The starting design is a 74-residue minibinder modelled against the DNA starvation/stationary phase protection protein from Bacillales. All structures and binding outcomes described here are computed, not measured.

Target sequence: MAIEHAHSHRHPEESAAITLNHLVANLGVLYVKLHQYHWHVKGPHFFTLHAKFEELYNDTTGYFDSFAERLLQLGERPYSTLQEFNEHAFIKEEVYQQEIHADKMVEDLVNDYRAIRDYTVKGIELAGNEGDTVTEDMLIEYKNNLDFQLWNLQAYLGKDATEGE

Starting binder sequence: ESEEEREERRLRRILRQAAKNVGEELSSAEEDEVVGSGMTIIELLEAYAEIRRSSSSSSLSLLERLREFRRRRR

In silico complex, binder last:
């Protein structure tokens, strides 16, 4: 038996912890993006959307903090600078240089929330596989919240919750 | 829907978001290439982070850079 298999089974970066850290980065970006929309929204639904975007960034702040603190509980280092958020987030942000219609703001958020939801589901699977029942529970609760927010945002657009999935 | 189909759908969604973030829009054929390669979501995000860090003067598309990332990691 001359050759040992030196190769790890594990893809080095598939873990619940990596997923949490990607969520931290994306929620850091989303927080800023929701403030941008909160400040700039105009139109007949201003009062409702101005309030809704504030509700959403307060909600986002809670999960952002919870996931970063969970990483610390696991002995991991959360991303904690704007540079790290930018490098690891898939959520698009843009400088506000021209008017964005309120409906486009909401459509863009639906796309962001769906991507975050899909990544959260991956994190649930990984945490479950690792036996990390606490992280799994936290991510399931977040997924429930994301489904609620997606229903609301889609309803604003006149759509059923799963339309365009 | 099978677990493979759910994972594929998730990968495509995240890939589209990453492409938009670098100013690109992938065709269905380009998405199919990434999916067919066996790239995982986490592998995609690792490649994407590397691309963001080294950003400066490359003229390569996101897909070309993903191909290069996978080639180096084989």
């Amino acid at each position: 038996m001359a050759i040992e298999h030196a190769h790890s089974h594990r893809h080095p970066e598939e873990s619940a912890a990596i997923t949490l850290n990607h969520l931290v980065a994306n929620l850091g970006v989303l927080y800023v993006k929701l403030h941008q929309y909160h400040w700039h929204v105009k139109g007949p639904h201003f009062f409702t959307l101005h309030a809704k975007f504030e509700e959403l960034y307060n909600d986002t702040t809670g999960y952002f903090d919870s996931f970063a603190e969970r990483l610390l509980q696991l002995g991991e280092r959360p991303y904690s600078t704007l540079q790290e958020f930018n490098e690891h987030a898939f959520i698009k942000e843009e400088v506000y240089q021209q008017e964005i219609h309120a409906d486009k703001m909401v459509e863009d958020l639906v796309n962001d929330y769906r991507a975050i939801r899909d990544y959260t589901v991956k994190g649930i699977e990984l945490a479950g596989n690792e036996g990390d029942t606490v992280t799994e529970d936290m991510l399931i609760e977040y997924k429930n919240n994301l489904d609620f927010q997606l229903w609301n945002l889609q309803a604003y657009l006149g759509k059923d919750a799963t339309e365009g999935e | 829907e099978s677990e493979e189909e759910r994972e594929e759908r998730r990968l495509r969604r995240i890939l589209r978001q990453a492409a938009k973030n670098v100013g690109e829009e992938l065709s269905s054929a380009e998405e199919d290439e990434v999916v067919g390669s066996g790239m995982t979501i986490i592998e995609l995000l690792e490649a994407y982070a590397e691309i963001r860090r080294s950003s400066s003067s490359s003229s390569l598309s996101l897909l070309e850079r993903l191909r290069e990332f996978r080639r180096r990691r084989r």

The binder rests on its first and third helices. Its Ile14, Ile41, Ile42 and Leu45 cover a patch around target Phe90 and Tyr119. Nearby, binder Glu7, Arg10, Arg13 and Arg53 form salt bridges with target Lys122, Glu125, Asp118 and Glu87, respectively. Each step makes substitutions in the reference, meaning the best binder so far.

## Step 1: Y48K

Binder Tyr48, in helix 3, grazes target Glu87, Ala89 and Phe90. With Y48K included, this binder is predicted to underperform the reference by far. No reliable pose emerges, and the tyrosine's light contacts do not explain the loss.

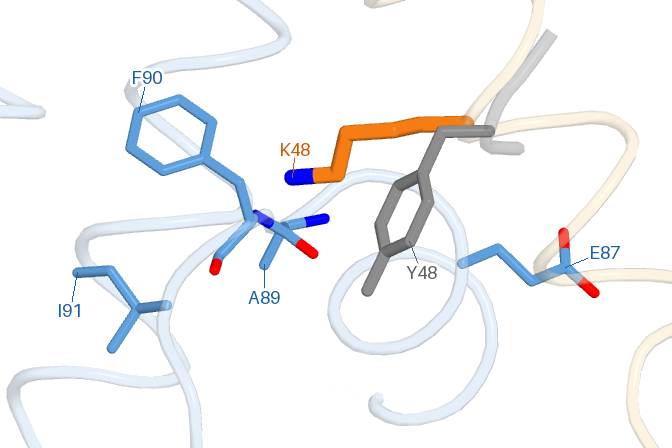
Y48K is overlaid on the earlier pose, with the old side chain gray, the new one orange and target Glu87, Ala89, Phe90 and Ile91 blue. The close-ups each come from a single predicted structure, whose polar contacts are dashed; some don't hold up in repeat predictions, and the text doesn't count them.

## Step 2: E7F/R53K

Binder Glu7 pairs with target Lys122, and Arg53 with target Glu87. Versus the reference, the E7F/R53K variant is predicted to be much the weaker binder. Its placement is uncertain. Phenylalanine cannot keep a salt bridge, though the shorter reach of lysine may also matter.

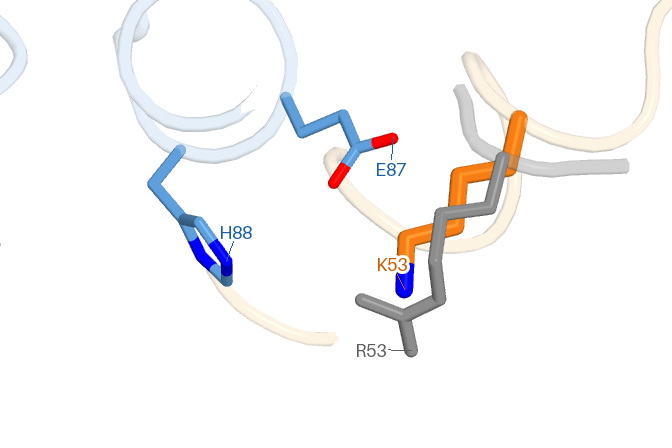
R53K is shown beside target Glu87 and His88.

## Step 3: E7Q/E46R

Binder Glu7 bridges to target Lys122, whereas Glu46 has no stable partner. With E7Q/E46R installed, the binder is expected to prove far inferior. It finds no dependable pose, perhaps because a salt bridge is removed or the added arginine fits poorly.

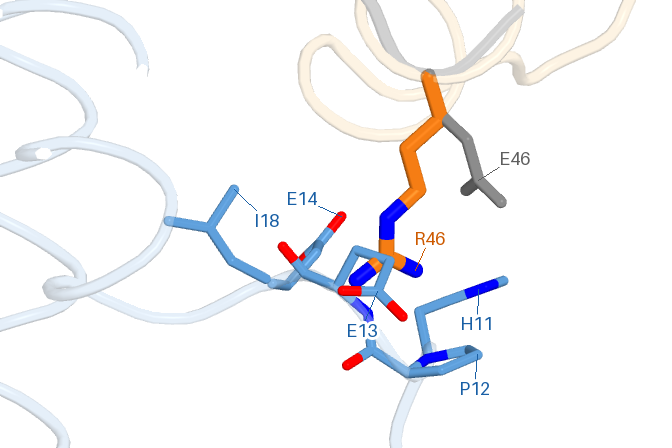
E46R is overlaid on the earlier pose near target His11, Pro12, Glu13 and Glu14.

## Step 4: I14L/Y48L

Binder Ile14, in helix 1, lies against target Phe90 and Tyr119, while Tyr48 skims that patch's edge. What I14L/Y48L does to predicted binding is weaken it. The new contacts are unresolved, but altered branching or the missing ring could loosen the fit.

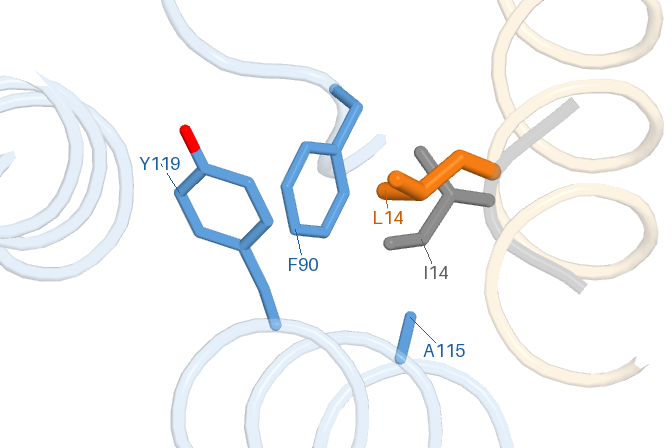
I14L is overlaid on the earlier pose near target Phe90, Ala115 and Tyr119.

## Step 5: Q17M/R53Y

Binder Gln17 touches target Phe90, Asn111 and Ala115 and hydrogen-bonds to Asp112; binder Arg53 pairs with target Glu87. With Q17M/R53Y, computed binding goes down sharply. No clear pose results, and the loss of either polar interaction may contribute.

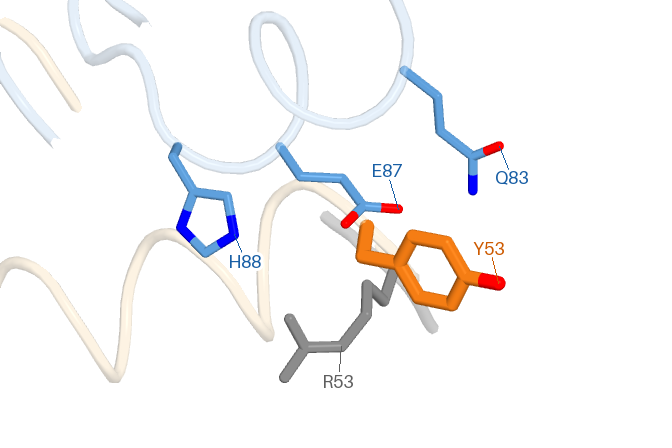
R53Y is overlaid on the earlier pose near target Gln83, Glu87 and His88.

## Step 6: E46F

Binder Glu46, in helix 3, makes no lasting target contact. As long as E46F is included, the binder is expected to fall far short of the reference. The pose is uncertain, and the contacts offer no explanation.

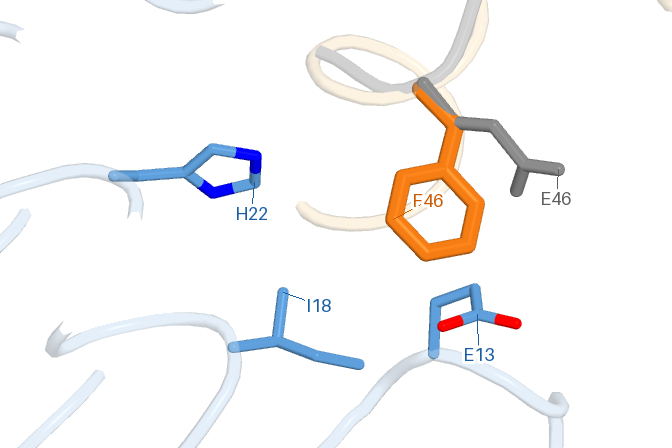
E46F is overlaid on the earlier pose near target Glu13, Ile18 and His22.

## Step 7: Y48E

Binder Tyr48 brushes target Glu87, Ala89 and Phe90. Versus the reference, the Y48E variant is modelled as far weaker. It cannot be placed reliably; repulsion from target Glu87 is one possible factor.

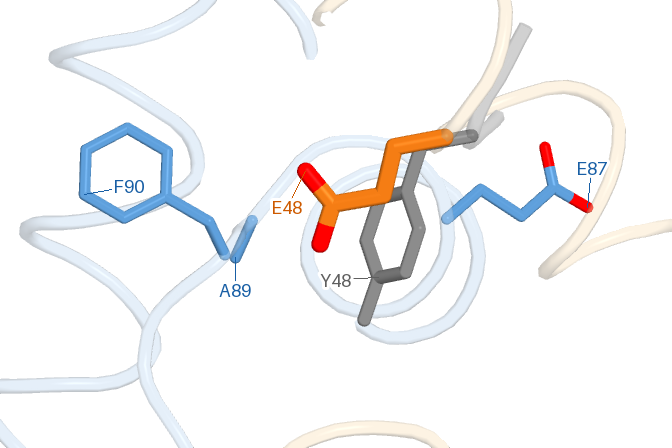
Y48E is overlaid on the earlier pose near target Glu87, Ala89 and Phe90.

## Step 8: I41N

Binder Ile41, early in helix 3, rests on target Tyr119. With I41N installed, the binder is predicted to prove greatly inferior. No settled pose emerges, and a polar amide probably covers the aromatic ring less well than isoleucine.

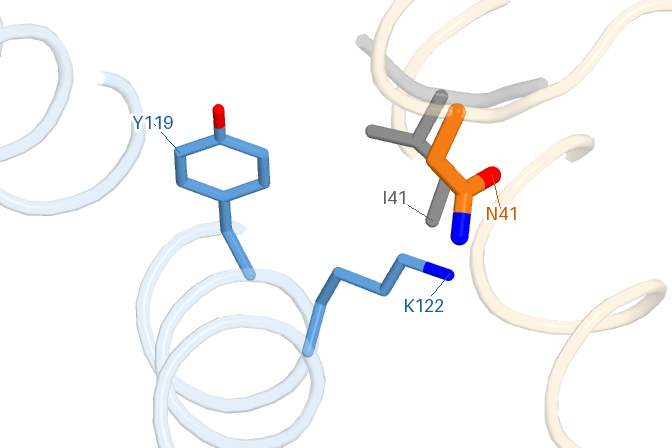
I41N is overlaid on the earlier pose near target Tyr119 and Lys122.

## Step 9: I41M/I42M

Both binder isoleucines contact target Tyr119, and Ile42 also meets target Glu14. The computed effect of I41M/I42M is to weaken binding. The new geometry is unclear, but flexible methionines may pack less firmly than branched isoleucines.

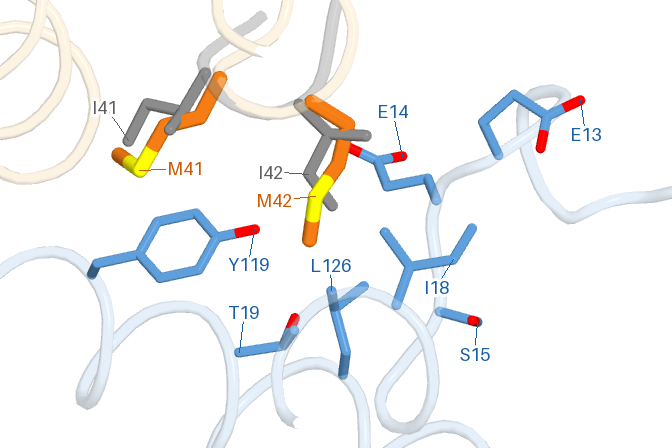
I41M/I42M is shown with target residues including Glu14, Ile18, Tyr119 and Leu126.

## Step 10: L45Q/R52K

Binder Leu45 nestles against target His22, Phe90 and Tyr119; binder Arg52 hydrogen-bonds to target Asn86 and touches Glu87. With L45Q/R52K, predicted binding drops steeply. The pose is unresolved. Burying an amide among aromatic rings is probably costly, although neither substitution is tested alone.

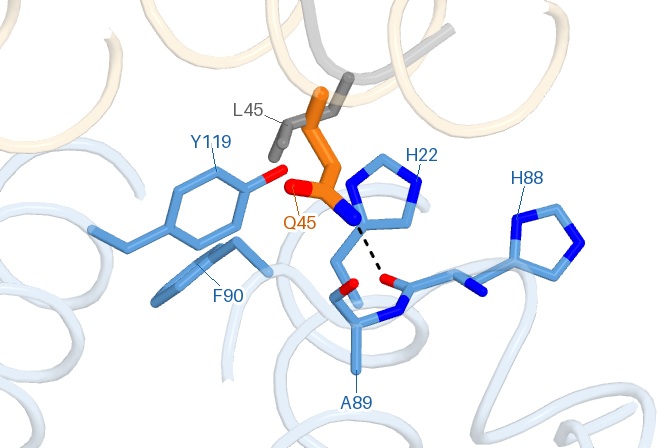
L45Q is shown with target His22, His88, Ala89, Phe90 and Tyr119.

## Step 11: A18W/R52Q

Binder Ala18 just reaches target Phe90, while Arg52 engages target Asn86 and Glu87. As long as A18W/R52Q is included, the binder is predicted to trail the reference badly. No trustworthy pose results; crowding by tryptophan or lost arginine contacts could be responsible.

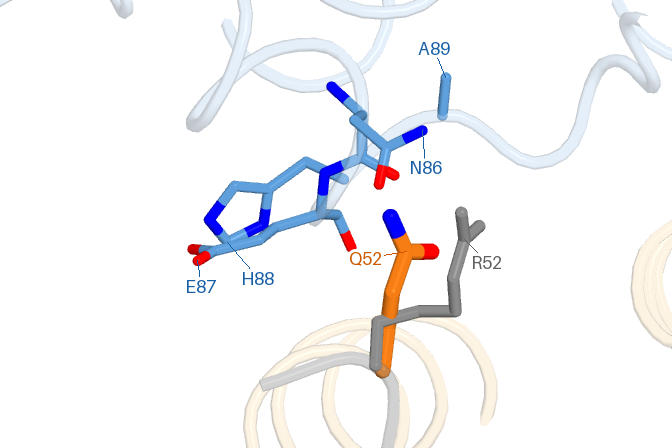
R52Q is overlaid on the earlier pose near target Asn86, Glu87, His88 and Ala89.

## Step 12: I42F/R73N

Binder Ile42 contacts target Glu14 and Tyr119, while Arg73, in helix 4, has no regular partner. Versus the reference, the I42F/R73N variant is predicted to be the stronger binder, and both substitutions are carried forward.

Phe42 keeps the old contacts and adds target Ile18, Lys122 and Leu126. Asn73 remains unengaged, and binder Arg52 loses its hydrogen bond to the target Asn86 backbone. Broader nonpolar packing by the ring is a plausible reason, though the two substitutions are not separated.

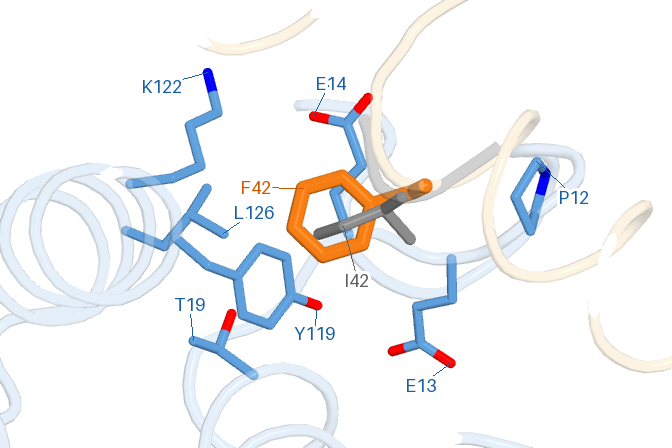
I42F is shown with target residues including Glu14, Tyr119, Lys122 and Leu126.

## Step 13: E7F/R52K

Binder Glu7 leans on and pairs with target Lys122, close to the like-charged Glu125; binder Arg52 touches target Glu87. With E7F/R52K installed, the binder is expected to prove far inferior.

Phe7 holds no steady contact, while Lys52 touches target Asn86 and Glu87 and hydrogen-bonds to the Asn86 backbone. The lost salt bridge may outweigh that gain, consistent with both earlier variants that replace Glu7.

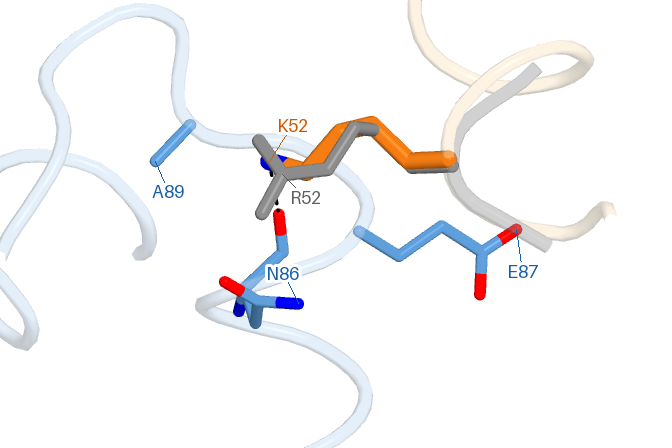
R52K is shown with target Asn86, Glu87 and Ala89.

## Step 14: Y48K

Binder Tyr48 now lies against target Phe90. What Y48K does to predicted binding is strengthen it, and the variant becomes the reference.

Lys48 hydrogen-bonds to the backbone of target Asn86, Glu87 and Ala89, whose carbonyl oxygens likely suit its ammonium group. Binder Asn21 shifts its packing from target Lys92 to Phe90, and binder Ala49 and Asn73 reach target Glu87 and His11, respectively. The same substitution fares very poorly in step 1, so its benefit depends on I42F/R73N, which may steady a pose that lysine can exploit.

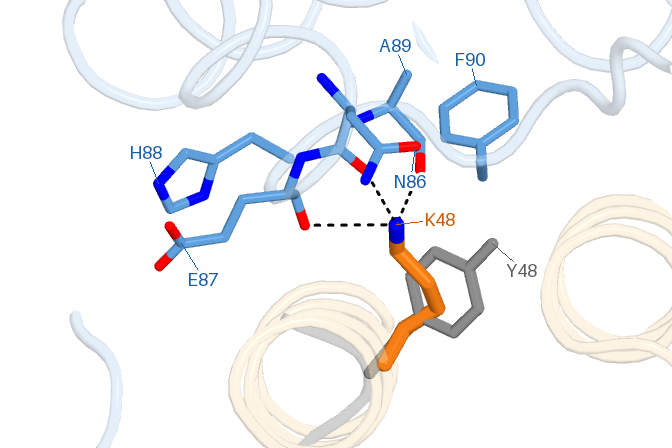
Y48K is shown beside the target stretch from Asn86 to Phe90.

## Step 15: F42R/N73F

Binder Phe42 contacts target Glu14, Ile18, Tyr119, Lys122 and Leu126, and Asn73 hydrogen-bonds to target His11. With F42R/N73F, modelled binding goes down sharply. The variant has no reliable pose. Charge probably suits the site of Phe42 poorly, and Phe73 cannot make asparagine's hydrogen bond.

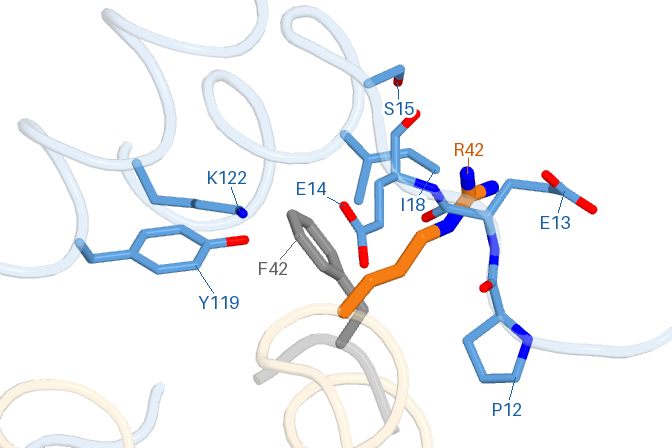
F42R is overlaid on the earlier pose near target Glu14, Ile18, Tyr119 and Lys122.

## Step 16: Q17A/A18V

In helix 1, binder Gln17 touches target Phe90, Asn111 and Ala115 and hydrogen-bonds to Asp112, while binder Ala18 grazes Phe90. As long as Q17A/A18V is included, the binder is predicted to outbind the reference, and both substitutions are kept.

Ala17 retains only target Phe90, which Val18 merely brushes. Binder Asn21 gains a hydrogen bond to the Phe90 backbone, and the backbone of binder Arg74 gains one to target His9, while binder Arg52 and Asn73 lose some packing. The local contacts do not explain the gain; a small resettling of the binder might.

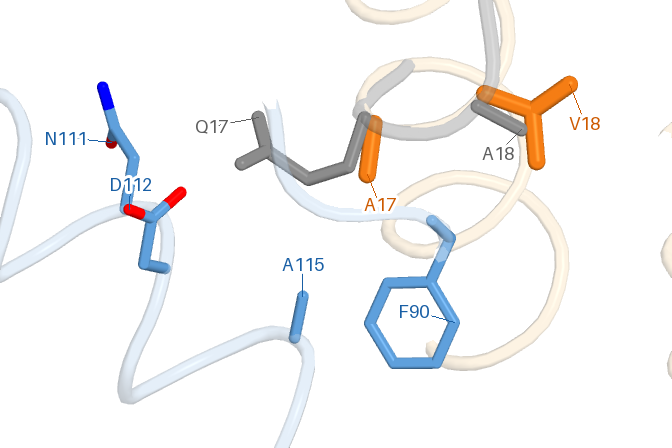
Q17A/A18V is shown with target Phe90, Asn111, Asp112 and Ala115.

## Step 17: R10W

Binder Arg10 lies across target Asp118 and Val121 and pairs with Glu125. Versus the reference, the R10W variant is predicted to bind about equally well, and it is not retained.

Trp10 covers target Asp118, Val121 and Lys122, while binder Arg6 takes over the bridge to Glu125. Added packing and the replacement bridge may offset the lost arginine.

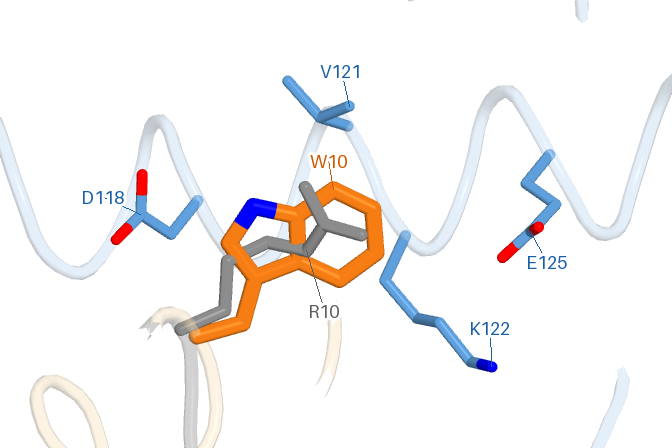
R10W is shown with target Asp118, Val121, Lys122 and Glu125.

## Step 18: T40Q/R53H

Binder Thr40, in a loop, skims target Glu14, and Arg53 pairs with target Glu87. With T40Q/R53H installed, the binder is expected to prove inferior.

Gln40 remains marginal, and His53 touches Glu87 without a salt bridge. Binder Glu43 and Arg74 also lose contacts with target Pro12 and His9, respectively. The missing charge pair is a plausible cause, though it is not isolated.

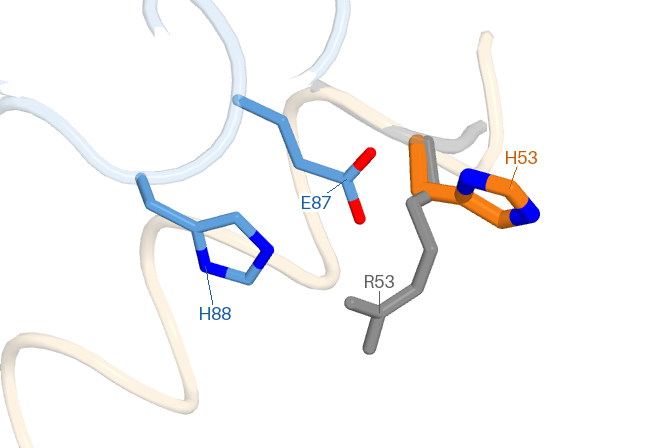
R53H is shown with target Glu87 and His88.

## The resulting design

The best design comes from step 16 and carries Q17A/A18V/I42F/Y48K/R73N. It is predicted to bind far better than the start, with a confidently modelled interface.

Final binder sequence: ESEEEREERRLRRILRAVAKNVGEELSSAEEDEVVGSGMTIFELLEAKAEIRRSSSSSSLSLLERLREFRRRNR

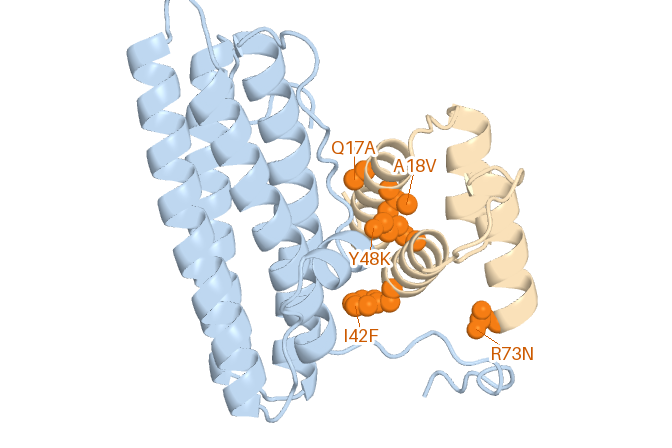
The final complex shows the target in pale blue and the binder in pale orange, with side chains that differ from the start as orange spheres.

The predictions favor a nonpolar core over target Phe90 and Tyr119, built from branched side chains at binder positions 14, 41 and 45 and an aromatic ring at 42 that extends to target Ile18 and Leu126. Alanine and valine together suit positions 17 and 18. Binder Asn21 and Lys48 donate hydrogen bonds to the target backbone, although lysine helps only once I42F/R73N is present.

Around this core, the favored designs keep binder Glu7 opposite target Lys122, Arg53 opposite target Glu87, and the untested Arg13 opposite target Asp118 and Glu165. Position 10 accepts arginine or tryptophan. Single substitutions in the starting design argue against asparagine at 41, phenylalanine at 46 and glutamate at 48. Paired substitutions argue, less directly, against polar or charged side chains at 42 and 45 and against replacing binder Glu7, Arg52 or Arg53.